The surface this binder covers is made of short stretches of helix and strand and the loops beside them, with aliphatic side chains set among serines, threonines, lysines and exposed backbone. It belongs to the PTS glucose transporter subunit IIABC of Fannyhessea vaginae, and the sequence here may be a single domain of that protein.

Target: MKPKIVVACGTGVASSQIVAAKLMQFCSKHSFDVEIQCVSIKDLPCALKDAVAYVSLVKSSQYHDVPVINGIPFLTGKGARVELAHLTQILKDLNN

Starting design, an 89-residue minibinder: SGPAAEFAALMRGLRRDFSRHFDRLAALARRGSAEARELRDAMRRPVREGFESVRRAFAEDDPESNEKWRRFLSLQASFAERVEELEAQ

A model of the two together, with the target as the first chain:
């Protein structure tokens, strides 16, 4: 079963598509076989039930029972390495 | 190619996304929704200022650019939520 990473977009597809593409490129380069799912903010609670990580593009007051990764650095190019290191640790901790 | 081209493509996509929300409000306003007209009018300036803020942050290599992007995308998300609420009425 592939671990699932959720990216939430409540407004449109442009920013989440860019983030998802960069995450997929990173995972492919490092041989992590993952599923990346882009959902609306309203669908986030349901999508997170079987997710290993949530890549956040917006502020949210909702409770999240999974690790949260800041997705904004993938749009700006500033700080993306720190977030990718966090994602790598999450994926390695799954004991695949 | 490169960071400037990627930024330009992102800005075009975000403008298209916002335009779609404004069009949805225009349709509701034509059907008599005063709330949709008011929201459309109220959001013009914040959206314009948001685009200017992130464009300036990109051009100036602003160390606070991540915060400005988070604020702008959160504005976009709350705008979309308000549009959906009005359409559900």

All structures and effects on binding here are computed, so they are plausible estimates and not measurements.

The binder relies mainly on its first and third helices. From helix 1, Leu10 rests on the target's Ala14, Ser15 and Ile18, and Asp17 hydrogen-bonds to the backbone of target Val13. From helix 3, Asn66 and Trp69 cover the target's Ile72 and Thr76, Arg70 lies along target Ser56 to Val58, and Leu73 meets target Ser15. Each step mutates the baseline, the best binder design so far, and mutations carry forward only if the variant is predicted to improve on it.

Step 1 sets S65L and N66E against the baseline, and the predicted advantage goes to the baseline. On helix 3, Leu65 settles against target Thr76, which serine only grazed. Glu66 gains a hydrogen bond to target Asn70 but gives up those that asparagine made to target Thr76 and the Lys78 backbone, possibly a poor exchange.

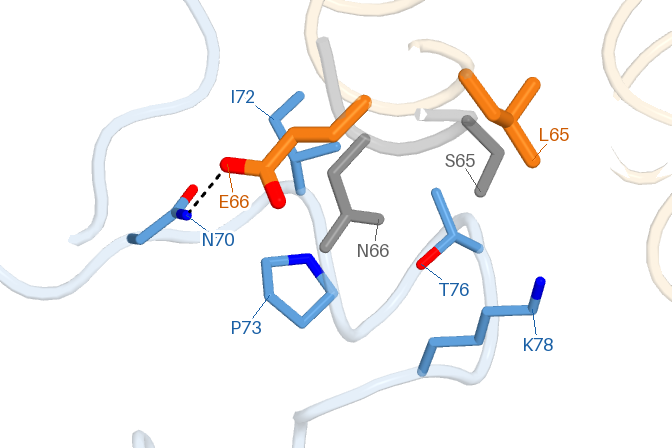
N66E and S65L near target Asn70, Ile72, Thr76 and Lys78, with old side chains gray, new ones orange and target residues blue. Throughout, dashed lines are the polar contacts of just the one model drawn; a bond that most other predictions lack is treated as absent in the text.

In step 2, following L14Y, predicted affinity decreases. Leucine on helix 1 only brushed target Ala14, whereas tyrosine leans on target Ser15. Meanwhile binder Asp17 loses its hold on target Gly12 and Val13, suggesting that the ring makes room for itself at a neighbor's expense.

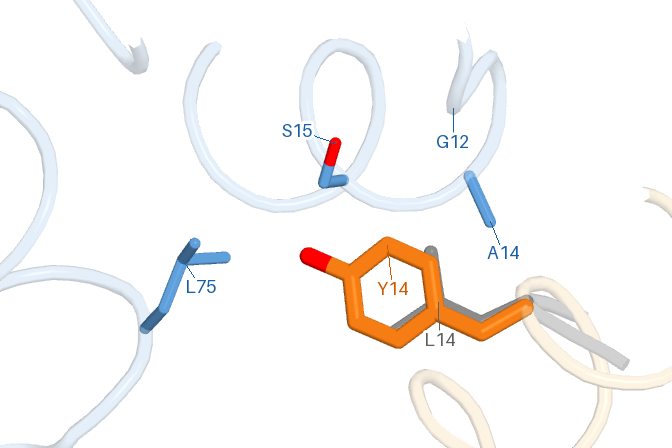
L14Y with target Gly12, Ala14, Ser15 and Leu75.

In step 3, the variant with L14F and H21Y is modelled as a compromised binder. The original helix 1 residues skim target Ala14 and Thr11, respectively. The variant cannot be placed reliably on the target, so contacts offer no explanation.

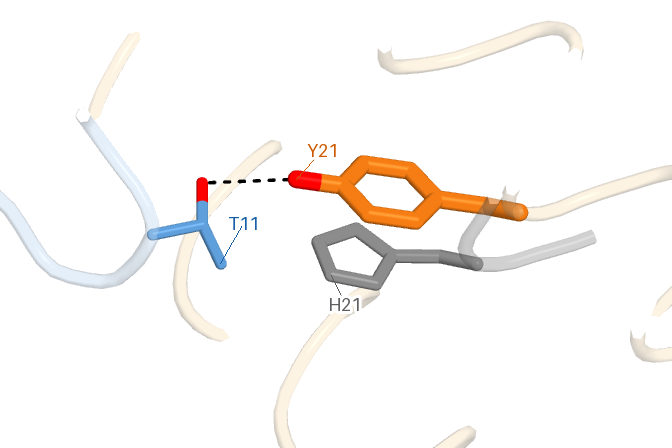
H21Y beside target Thr11.

Step 4 compares L10Y and D17M with the baseline, which holds a large predicted advantage. No dependable binding geometry emerges. Tyrosine may be too bulky for leucine's place by target Ile18, and methionine cannot reproduce aspartate's bond to the target backbone, but the two effects cannot be separated.

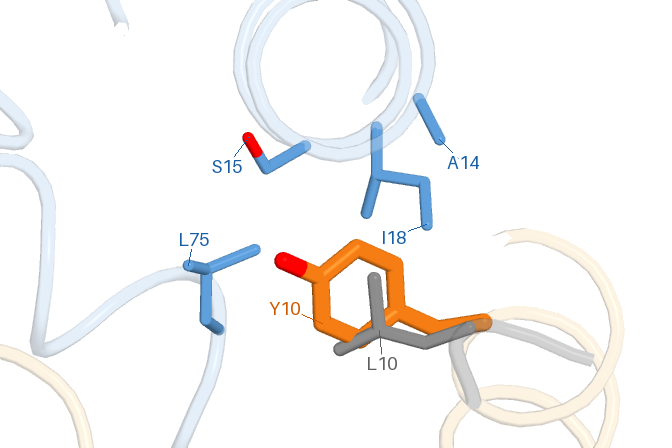
L10Y with target Ala14, Ser15, Ile18 and Leu75.

With S65L alone in step 5, computed affinity increases, and this variant becomes the baseline. Leucine lies against target Thr76 and Lys78, both scarcely reached by serine. Threonine's methyl group and lysine's hydrocarbon stem offer nonpolar surface, which probably explains the gain. The result also points to N66E as the liability in step 1.

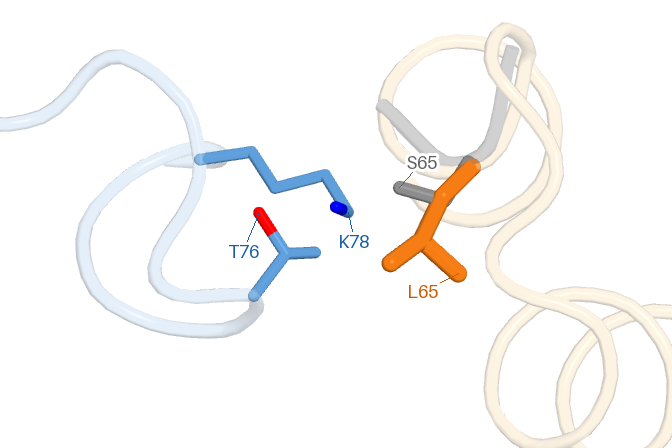
S65L beside target Thr76 and Lys78.

In step 6, variant N66Q is predicted to be a severely compromised binder. Glutamine keeps the bond to the target's Lys78 backbone but leaves Thr76 for Pro73, and binder Leu65 loses contact with target Lys78. The amide is the same, so one extra methylene apparently spoils its placement.

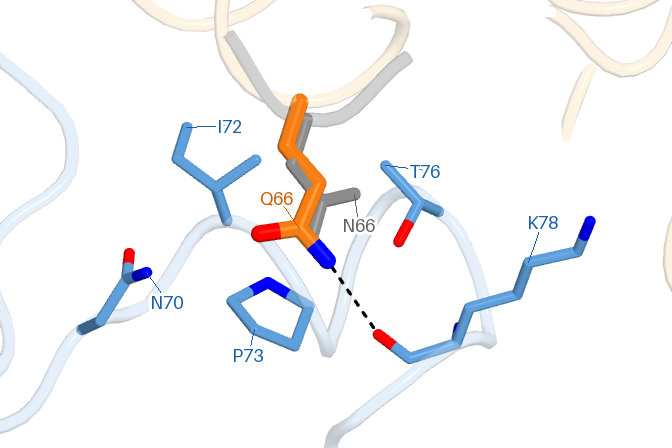
N66Q with target Ile72, Pro73, Thr76 and Lys78.

Step 7 pits L73W against the baseline, and the prediction favors the baseline by a wide margin. Leucine sat against target Ser15, while the tryptophan variant has no trustworthy bound position. The indole may be too large, though there are no contacts to confirm it.

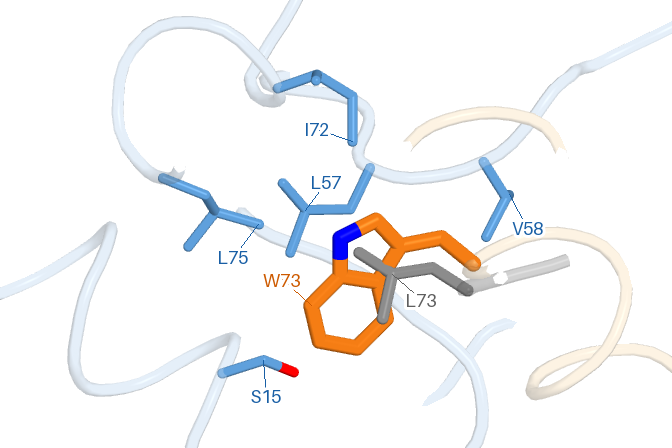
L73W with target Ser15, Leu57, Ile72 and Leu75.

After H21I and R70Y in step 8, expected affinity is maintained, and the baseline stays. Binder Ile21, like histidine, hardly reaches target Thr11. Tyr70 gives up arginine's hydrogen bonds to target Asn70 and the Val58 backbone, but bonds to the target's Lys59 backbone and adds packing against Leu57. These exchanges may roughly cancel.

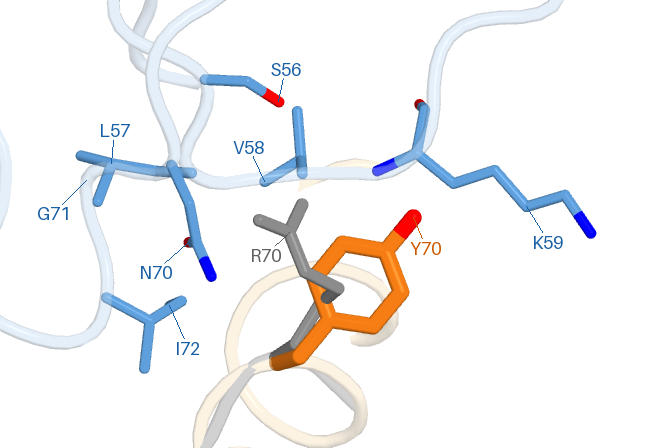
R70Y with target Leu57, Val58, Lys59, Asn70 and Ile72.

In step 9, variant L14V is modelled as an improved binder and is carried forward. Valine, like leucine, only grazes target Ala14, so its own contacts do not explain the gain. Elsewhere, binder Gln76 gains a hydrogen bond to target Thr11. Perhaps a smaller side chain lets the helices seat better, which would fit the poorer showing of the aromatic variants.

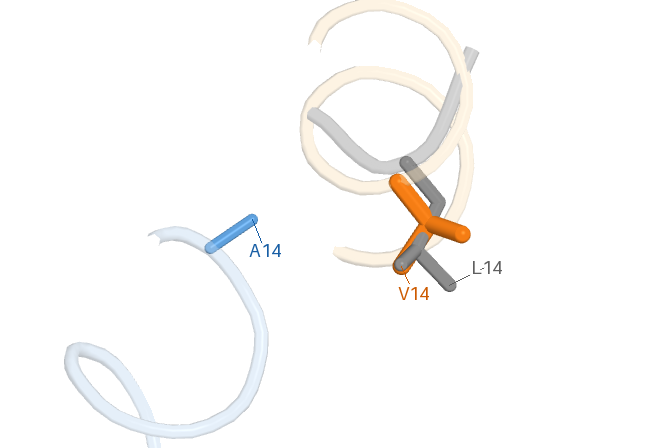
L14V beside target Ala14.

Step 10, S74E versus the baseline, is a predicted tie. Glutamate on helix 3 preserves serine's bond to the target's Lys59 backbone and adds contact with Val58. Binder Gln76, however, lets go of target Thr11, which may offset that addition.

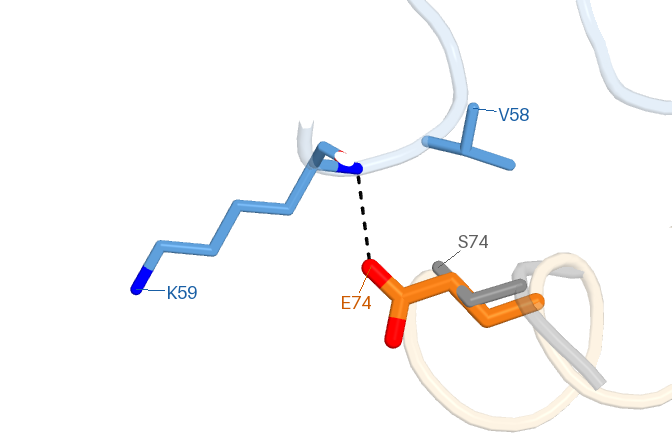
S74E beside target Val58 and Lys59.

Following N66Q and W69Y in step 11, computed affinity falls sharply. Gln66 makes neither of asparagine's hydrogen bonds. Tyr69 leaves tryptophan's place on target Ile72 and Thr76 to touch Leu75 and bond to Ser15. Since N66Q was very costly alone, this says little about tyrosine.

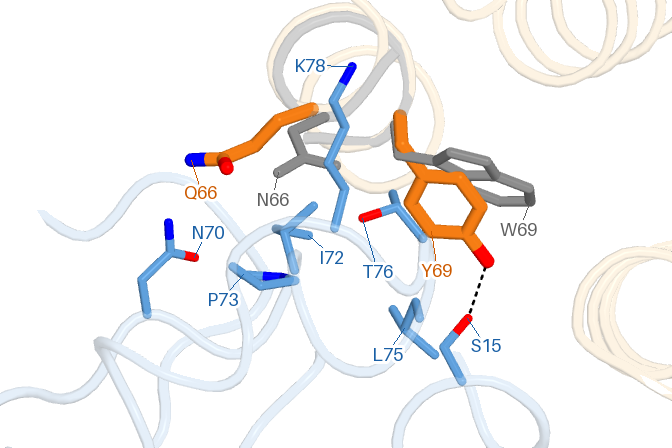
N66Q and W69Y with target Ser15, Ile72, Pro73, Leu75 and Thr76.

In step 12, variant L73V is expected to be a weaker binder. Valine contacts target Leu57 in place of Ser15, and binder Ser74 loses its bond to the target's Lys59 backbone. With both larger and smaller replacements faring worse, leucine's size and shape appear to matter.

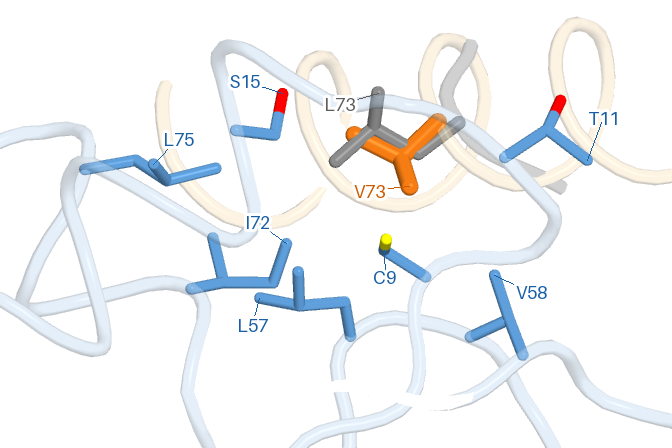
L73V with target Ser15, Leu57, Val58 and Ile72.

Step 13 weighs W69L and A80G against the baseline, and the predicted advantage goes to the variant, so both are kept. Leu69 holds on to target Ile72 and trades Thr76 for Leu75, a natural aliphatic pairing. Further along helix 3, Gly80 skims target Thr11 where alanine skimmed Gly10. Binder His21 also takes over from Gln76 in touching and hydrogen-bonding to target Thr11. Neither mutation can be credited alone.

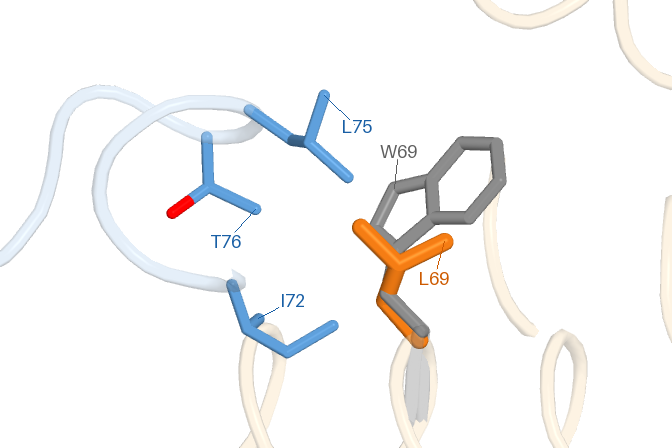
W69L with target Ile72, Leu75 and Thr76.

With E6Y in step 14, modelled affinity decreases. Tyrosine on helix 1 spreads over target Ile18, Lys22 and Leu75 and bonds to the Phe74 backbone, but glutamate's salt bridge to target Lys22 is gone. The charge pair seems to be worth more than the added packing.

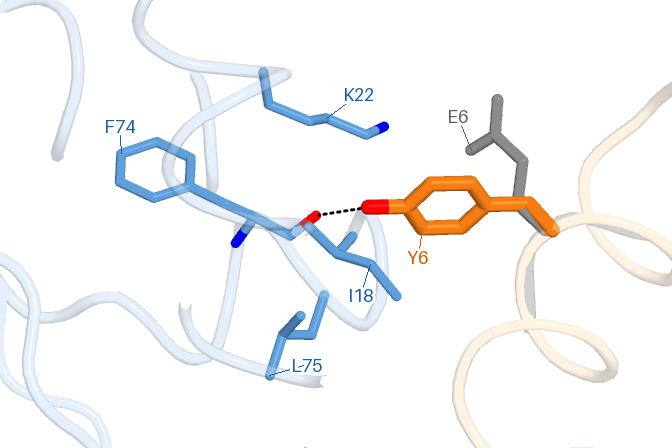
E6Y with target Ile18, Lys22, Phe74 and Leu75.

In step 15, variant R20L is predicted to bind about as well as the baseline. Arginine on helix 1 just reached target Val13, and leucine makes no lasting contact, so there is probably little to gain or lose here.

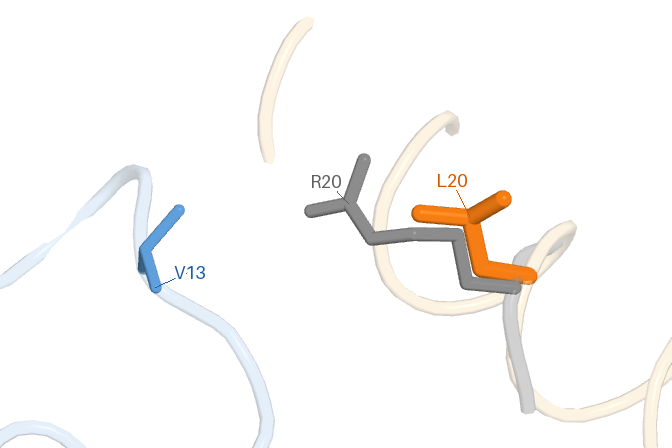
R20L near target Val13.

Step 16 sets L69E against the baseline, and the computed advantage lies heavily with the baseline. Glutamate still meets target Ile72 but loses Leu75. Placing a carboxylate against this nonpolar patch likely costs hydration with no charged partner in return.

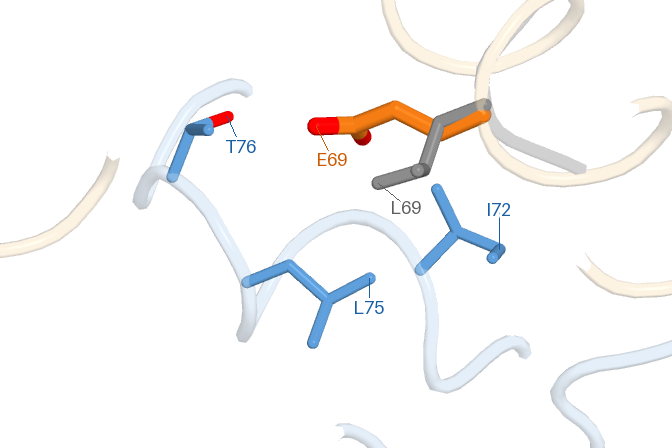
L69E with target Ile72, Leu75 and Thr76.

After L10F and L73T in step 17, predicted affinity drops steeply. Phe10 retains target Ser15 and Leu75 but loses Ile18, while Thr73 leaves target Ser15 for a bond to the Leu57 backbone. Binder Asp17 also detaches from target Gly12, Val13 and Ala14. Either mutation, or both, could be responsible.

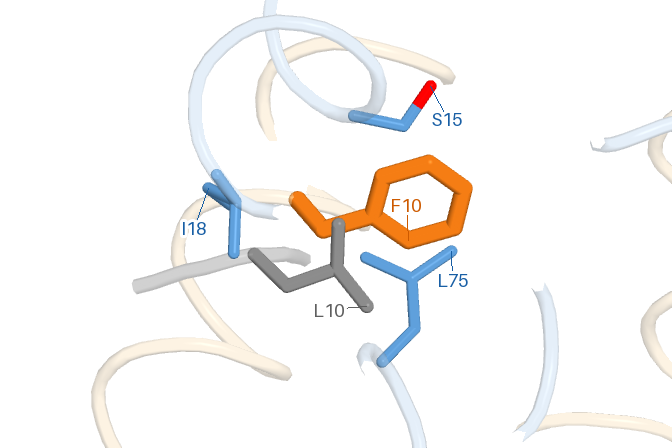
L10F with target Ser15, Ile18 and Leu75.

The best design overall comes from step 13. It carries L14V, S65L, W69L and A80G and is predicted to bind far better than the start.

Its sequence: SGPAAEFAALMRGVRRDFSRHFDRLAALARRGSAEARELRDAMRRPVREGFESVRRAFAEDDPELNEKLRRFLSLQASFGERVEELEAQ

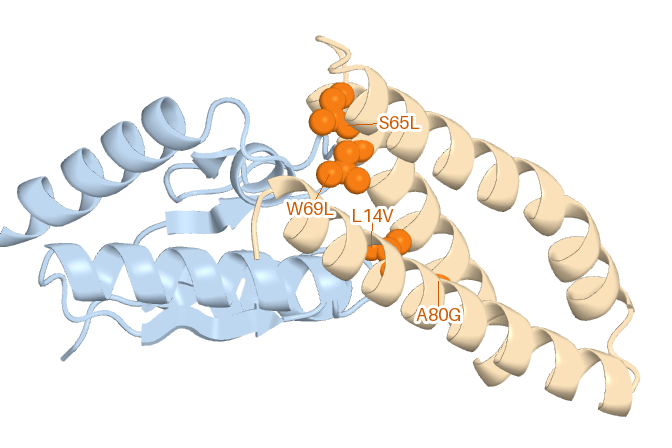
The whole final complex, with the target pale blue, the binder pale orange and side chains that differ from the start as orange spheres.

Against this target, the predictions favor moderately sized aliphatic side chains on the nonpolar surface. That means leucines at binder positions 10, 69 and 73, covering target Ser15, Ile18, Ile72 and Leu75, and another at 65 against target Thr76 and Lys78. Compact valine is preferred at binder position 14, while glycine at 80 is supported only together with Leu69.

Among polar residues, they favor binder Asn66 for target Thr76 and the Lys78 backbone, and binder Glu6 for target Lys22. Binder Asp17, which bonds to the backbone of target Val13 and Ala14, also looks worth keeping, though it is never changed alone. Binder positions 20, 70 and 74 show some latitude. The changes to avoid, by these predictions, are aromatic rings at binder positions 6, 14, 73 and probably 10, a shorter side chain at 73, a longer one at 66, and a negative charge at 69.